Nanobody design against citrate lyase holo-[acyl-carrier protein] synthase

The target is citrate lyase holo-[acyl-carrier protein] synthase from Ligilactobacillus.

Target sequence: MVSRLFATGQPQTIQDVLANKDRRAARQGELCSRFPEQTIVNLKLNIPGPIKNNPELQEMFNLGSQELLNRLLEGRADTLIWQNTWDEPTGDELFLVLDQDLMKVKQLTTKFEEEFELGRLFDADVLSQQTQDKPVSRSVLGLPSRKCFICSRPAKECARSRRHSVEDLQQAISLAWAQLKADN

Starting nanobody, numbered sequentially along the chain: QVQLVESGGGLVQAGGSLRLSCAASGFSRNILRMAWYRQAPGKEREWVAAILELFDLQRYADSVKGRFTISRDNAKNTVYLQMNSLKPEDTAVYYCNVRMQEEEDGFRTYWGQGTQVTVSA

The predicted pose of the binder on its target:
């Protein structure tokens, strides 16, 4: 029951994920070139296992997208210059071009990742031509590394050591998602 | 040919209500968002409210939150601004604005002719 979130969808290989990563990097570079004085935000889910997209994961992504848009555009919706969404088997993605200060945007996306109930499942990349078309790290804000979804260890350290199985991660995500839907 | 036609402006006493409409025609492409702006005499044009294509997400300037509501009717390509609890400082020409996303050039913005709203003390 808890694992229904990952029960359907087209399984993705490592090659599929790497190809999508290359397409994402190319898209980010293209946007930085087209909008040289603007801030780019690229939102995606960070989902363990081969199932990266299905109707329930799309619902999860849409809730996170709405939360991020609320934060980024509070009182400043006129700063949205361009948008695009991807609907891919490797996951939904949102691209935004904002007429906003890059560091302010990075602060808002970091707060989103920390404060939204499922925020730690999202990667909200923030970049511009001034960051050489590369997403900035939260370390530029003087903040600690992102925490693991299950435990209090840094996410990168936890993942590198393979402390949690894919199944354990999927169960934790499924429980958090079920709880969020029950509370709403 | 893109056309935006505002209506619903007029004279109202403080505390009253008005509903503005903006009928859009000639659109066949991706709308990024629809918005209302206003310009009082001697002041710069300011953003009032927007409704985004994404999720029909509604955003408001702080000065109008809780009093104004933006909505749209996609079947009629019409955006509305319901203005309640009007104040003399809401007196302005109100402009409909549509931002369309272009594939090559980023975006294009279209403005209506404006409709006068006057709020008497």

Every structure here is predicted, and every outcome is drawn from those predictions rather than from experiment.

Step 1. Binder L32, in CDR1, rests against target L80, I81, W82 and Q83, a stretch that is mostly strand. Binder A50, in CDR2, grazes target A77. How does L32T+A50V compare with the starting design, the first baseline? Result: The pair underperforms in silico by a wide margin and is dropped. The nanobody can no longer be placed reliably on the target. Lost hydrophobic contact at 32 or crowding at 50 could be responsible, but this step cannot separate them.

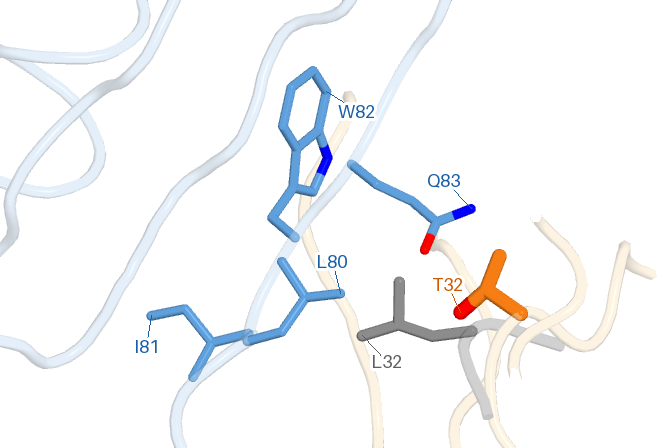
Binder swap L32T beside target L80, I81, W82 and Q83, with the old side chain gray, the new one orange and target residues blue. Dashes in these pictures mark polar contacts in a single prediction; a bond that most other predictions lack is treated as absent in the text.

Step 2. What does L32T do alone, replacing the binder leucine that lies along target L80 to Q83 while leaving binder A50 in place? Result: It underperforms the baseline, so leucine stays. The predicted pose is again uncertain. Threonine is shorter and more polar, and probably covers this largely hydrophobic stretch less well. The loss is smaller than in step 1, suggesting that A50V adds harm of its own there.

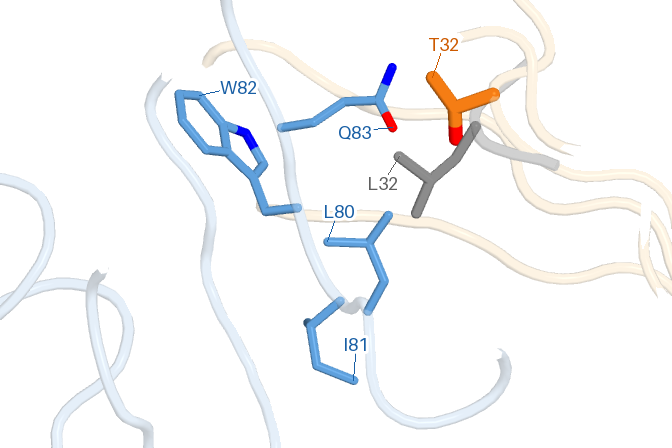
Binder swap L32T with target L80, I81, W82 and Q83.

Step 3. Binder R33, in CDR1, has no consistent contact with the target. How does R33M fare? Result: The variant outperforms the baseline in silico and replaces it. M33 settles against target A77 and L80, where a flexible nonpolar side chain plausibly fits better than a charged one. The gain comes even though binder E53 loses its hydrogen bond to target Q83 and binder D62 now sits near the like charge of target E74.

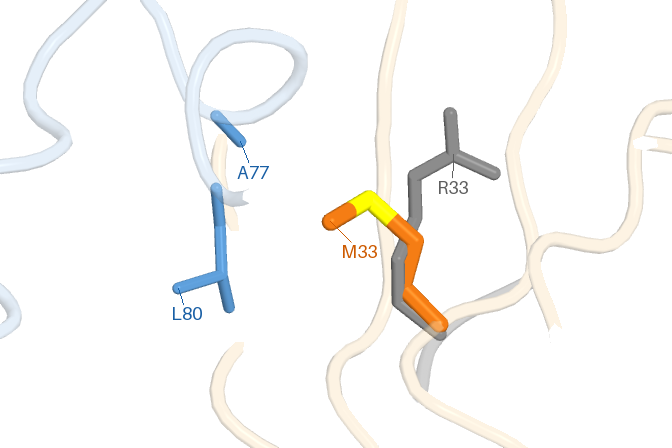
Binder swap R33M with target A77 and L80.

Step 4. Binder Q101, in CDR3, lies against target W82 and Q83 and hydrogen-bonds to the backbone of Q83. What follows from Q101A? Result: This swap underperforms badly, and Q101 is retained. No dependable pose emerges. Alanine has neither glutamine's reach nor its amide, so it likely removes an attachment to the target strand that helps position CDR3.

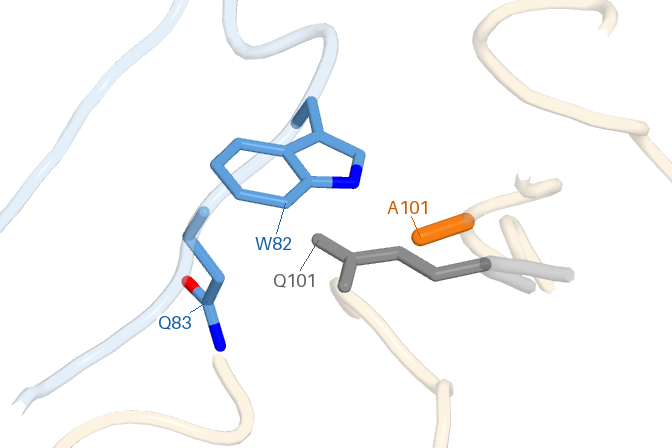
Binder swap Q101A with target W82 and Q83.

Step 5. Binder F55, in CDR2, covers N62, S65, Q66 and L69 on a target helix. How does F55H compare? Result: The two designs are about level in silico, and the baseline keeps F55. Histidine still touches target N62, S65 and Q66 and adds a hydrogen bond to S65, but gives up L69. The new polar bond may roughly repay the hydrophobic contact lost with the smaller ring.

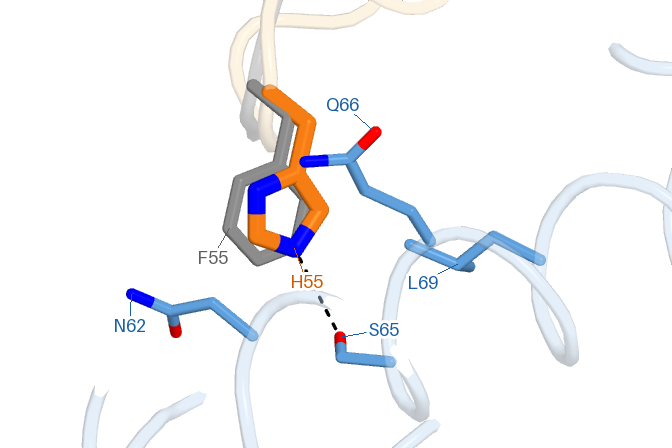
Binder swap F55H with target N62, S65, Q66 and L69.

Step 6. Binder L32 still spans target L80, I81, W82 and Q83. What happens with its isomer, in L32I? Result: Performance is essentially unchanged, and the swap is not adopted. I32 holds target L80 and I81 but leaves W82 and Q83. Elsewhere, binder L52 reaches target L73 and binder E53 regains its hydrogen bond to target Q83. Isoleucine branches next to the backbone just as threonine does, so the trouble with threonine is more likely its size or polarity than its branching.

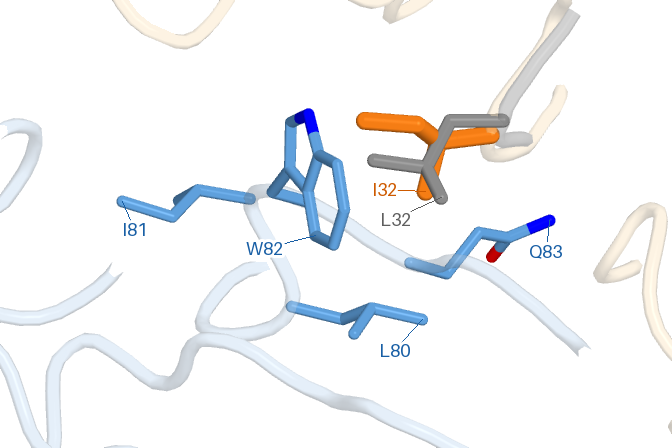
Binder swap L32I with target L80, I81, W82 and Q83.

Step 7. Binder F107, in CDR3, leans on I81 of the target strand. What is the effect of F107T? Result: Threonine outperforms phenylalanine in silico and joins M33 in the baseline. T107 still touches target I81, while binder Q101 loses its packing against target Q83. These contacts do not explain the gain, though they suggest that a large ring is unnecessary here.

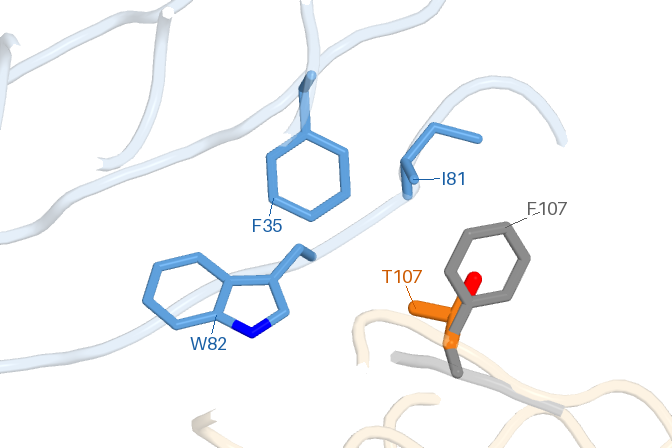
Binder swap F107T with target F35, I81 and W82.

Step 8. Binder L57, in CDR2, meets L69 on the target helix, and binder G106, in CDR3, brushes target R34, F35 and W82. How does L57R+G106N fare? Result: The variant heavily underperforms the baseline, and neither swap is kept. Its placement is too uncertain to read contacts from. Arginine brings a charge to a hydrophobic contact, and asparagine adds a side chain where the loop may need glycine's small size or flexibility. Either could account for the loss.

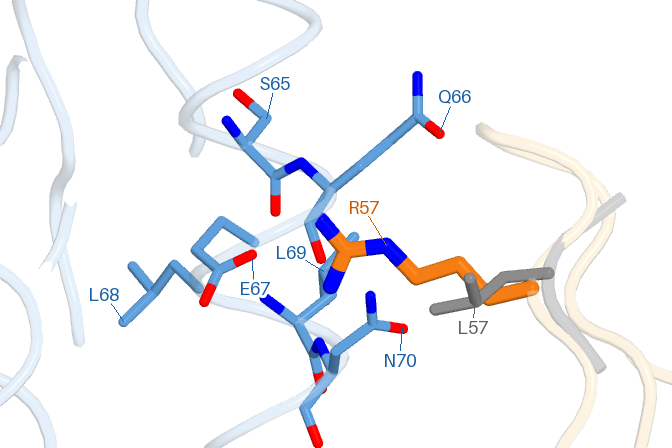
Binder swap L57R, overlaid on the earlier design's pose, with target S65 through N70.

Step 9. Binder T107 sits against target I81. What does a negative charge do there, in T107E? Result: It roughly matches the baseline, which keeps T107. E107 has no lasting target contact, but binder R108 now lies against target I81 and hydrogen-bonds to its backbone, and binder E102 forms a salt bridge with target R34. CDR3 appears to rearrange so that neighbors make up for the lost contact.

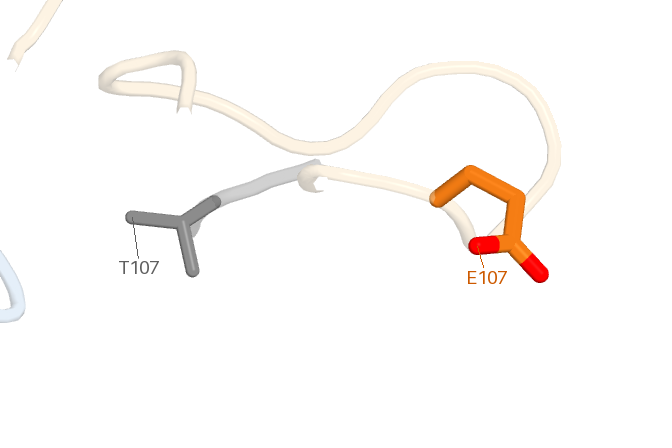
Binder swap T107E, with the old binder overlaid on the new pose and no target residue near enough to draw.

Step 10. Binder L52, in CDR2, contacts L80 in a target loop. How does L52H compare? Result: Histidine underperforms by a large margin in silico and is discarded. H52 touches target L73 and A77 instead of L80. Binder M33 also loses L80, and binder framework residue W47 loses target G75 and D78. New contacts from binder E53 to target Q83 and from binder R59 to target E74 do not compensate. A polar ring probably sits poorly among these nonpolar side chains and disturbs the packing nearby.

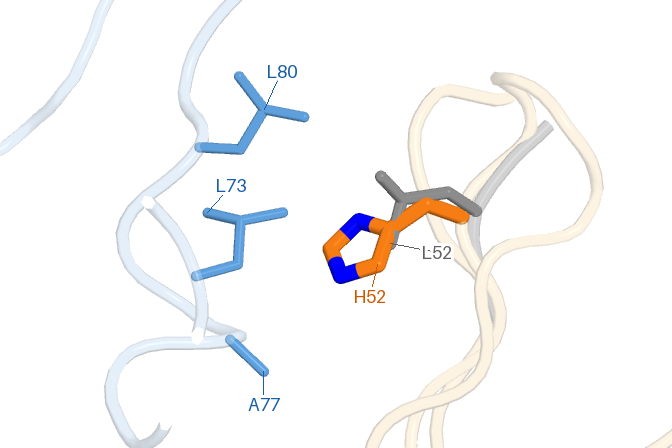
Binder swap L52H with target L73, A77 and L80.

Step 11. In CDR2, binder A50 is only just in touch with target A77, and binder L54 rests on target L69. What comes of A50F+L54N? Result: Together they underperform severely, leaving the baseline as it is. The prediction settles on no trustworthy pose. Phenylalanine may be too bulky at 50, in line with the apparent cost of valine in step 1, while asparagine may spoil a hydrophobic contact at 54. Neither swap is tested alone.

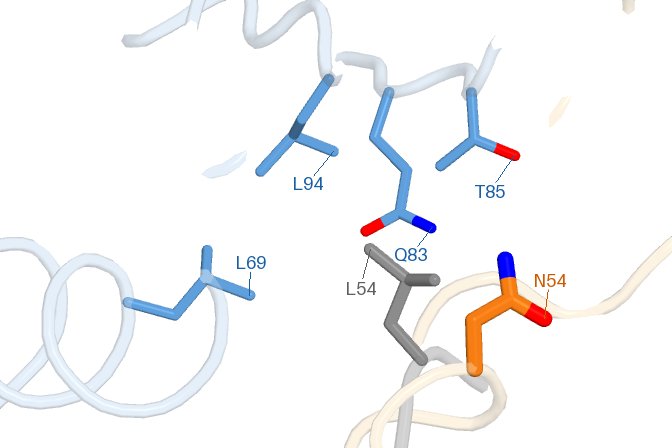
Binder swap L54N with target L69, Q83, T85 and L94.

Step 12. The baseline still has binder L52 against target L80. What does L52I do? Result: It outperforms the baseline in silico and is carried forward. I52 touches both target L73 and L80. Binder W47 gains target R76 and binder L57 gains target Q66, although binder M33 loses L80. Histidine also reaches L73, so that contact alone is not enough. The likely advantage is a nonpolar shape that bridges both target leucines.

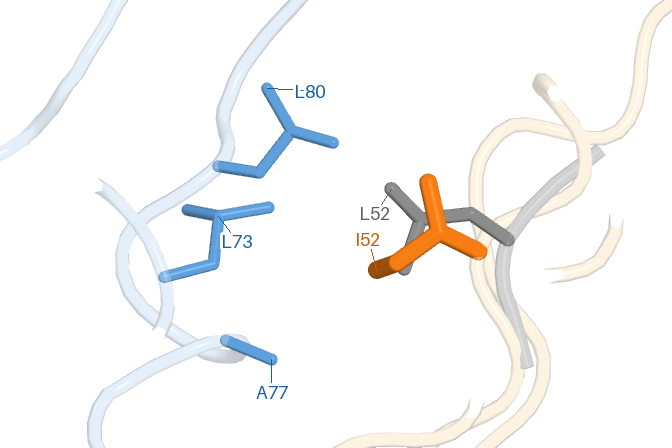
Binder swap L52I with target L73, A77 and L80.

Step 13. In CDR3, binder D105 has no stable target partner, and binder T107 now only skims target I81 and W82. How does D105I+T107I fare? Result: The variant comes out about even with the baseline and is set aside. I105 spreads over target E30, L31, R34, F35 and W82, and I107 sits firmly against I81 and W82. The contacts do not explain why this larger footprint brings no gain in predicted binding.

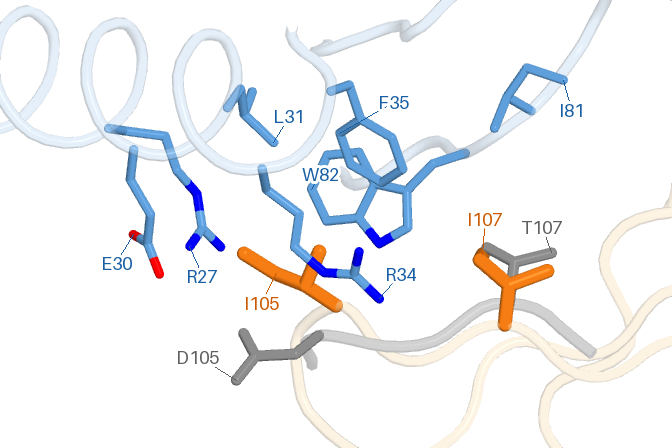
Binder swaps D105I+T107I with target R27, E30, L31, R34, F35, I81 and W82.

Step 14. Binder F55 currently lies on target N62, S65 and Q66, while binder T109, in CDR3, makes no regular contact. What is the effect of F55Y+T109D? Result: The pair outperforms in silico, and both swaps enter the baseline. Y55 hydrogen-bonds to target N62 and S65 while lying against them, Q66 and L69. Binder M33 recovers target L80, binder L54 reaches target T85, and D109 still has no steady partner. Tyrosine plausibly combines a large ring with the polar bonding seen for histidine in step 5, but its share of the gain cannot be separated from that of T109D.

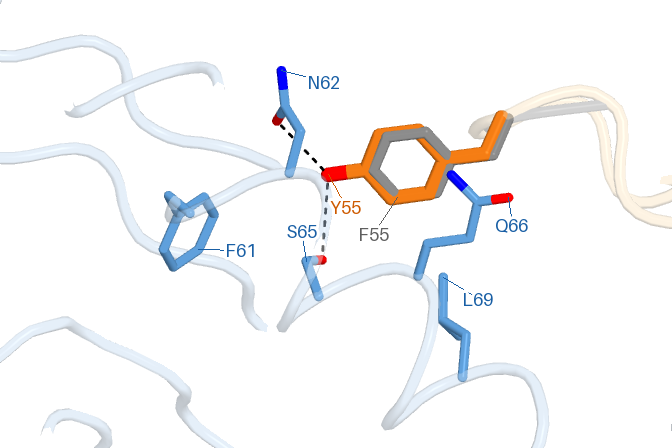
Binder swap F55Y with target F61, N62, S65, Q66 and L69.

Step 15. Binder R99, in CDR3, hydrogen-bonds to the backbone of target D78 and L80, and binder G106 lightly touches target F35 and W82. How does R99Y+G106N compare? Result: It underperforms sharply in silico and is dropped. The complex cannot be modelled with confidence. Tyrosine is unlikely to reproduce arginine's bonds to the target backbone. However, G106N is also present in the large loss of step 8, so the cause could be either swap or both.

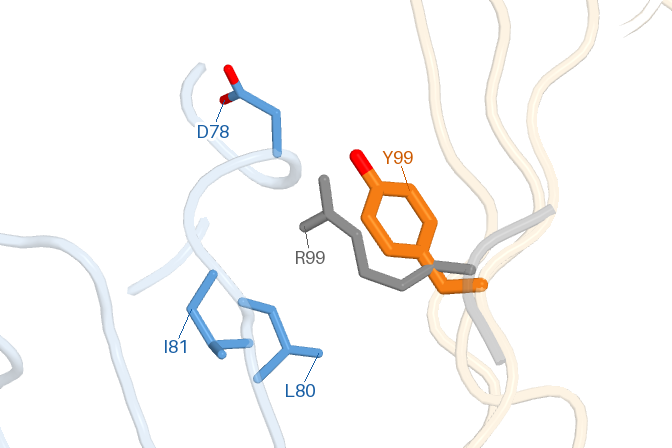
Binder swap R99Y, overlaid on the earlier design's pose, with target D78, L80 and I81.

The best design overall carries R33M+L52I+F55Y+F107T+T109D. It far outperforms the starting nanobody in silico, and its interface is predicted with confidence.

Final sequence: QVQLVESGGGLVQAGGSLRLSCAASGFSRNILMMAWYRQAPGKEREWVAAIIELYDLQRYADSVKGRFTISRDNAKNTVYLQMNSLKPEDTAVYYCNVRMQEEEDGTRDYWGQGTQVTVSA

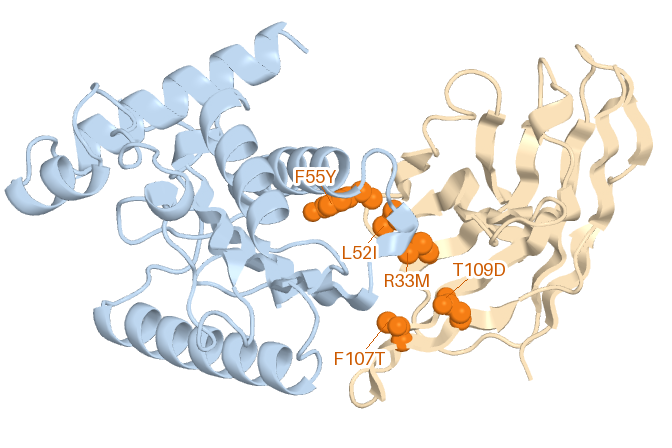
The whole final complex, with the target pale blue, the binder pale orange and the side chains that differ from the start as orange spheres.

Against this target, the predictions favor a nonpolar center over target L73, A77, L80 and I81. That means leucine or isoleucine at binder position 32, methionine rather than arginine at 33, and isoleucine at 52, with binder W47 covering target G75 to D78. Along the target helix, they favor an aromatic ring at binder 55. The best design has tyrosine there, introduced together with D109 and bonded to target N62 and S65, while binder L54 and L57 cover target L69.

Polar contacts surround this center in the model. Binder Q101 bonds to the backbone of target Q83, and trimming it to alanine is very costly. Binder R99 bonds to the backbone of target D78 and L80, binder R59 to target N70, binder K65 to target E74, and the backbone of binder E103 to target R34, though none of these is tested alone. At binder 107, threonine is preferred to phenylalanine, and other side chains are tolerated.

The predictions argue against threonine at binder 32, histidine at 52 and alanine at 101. On the weaker evidence of paired swaps, they also discourage enlarging binder A50, making L54 or L57 polar or charged, and replacing R99 or G106. Extra hydrophobic contact from CDR3 does not by itself improve predicted binding.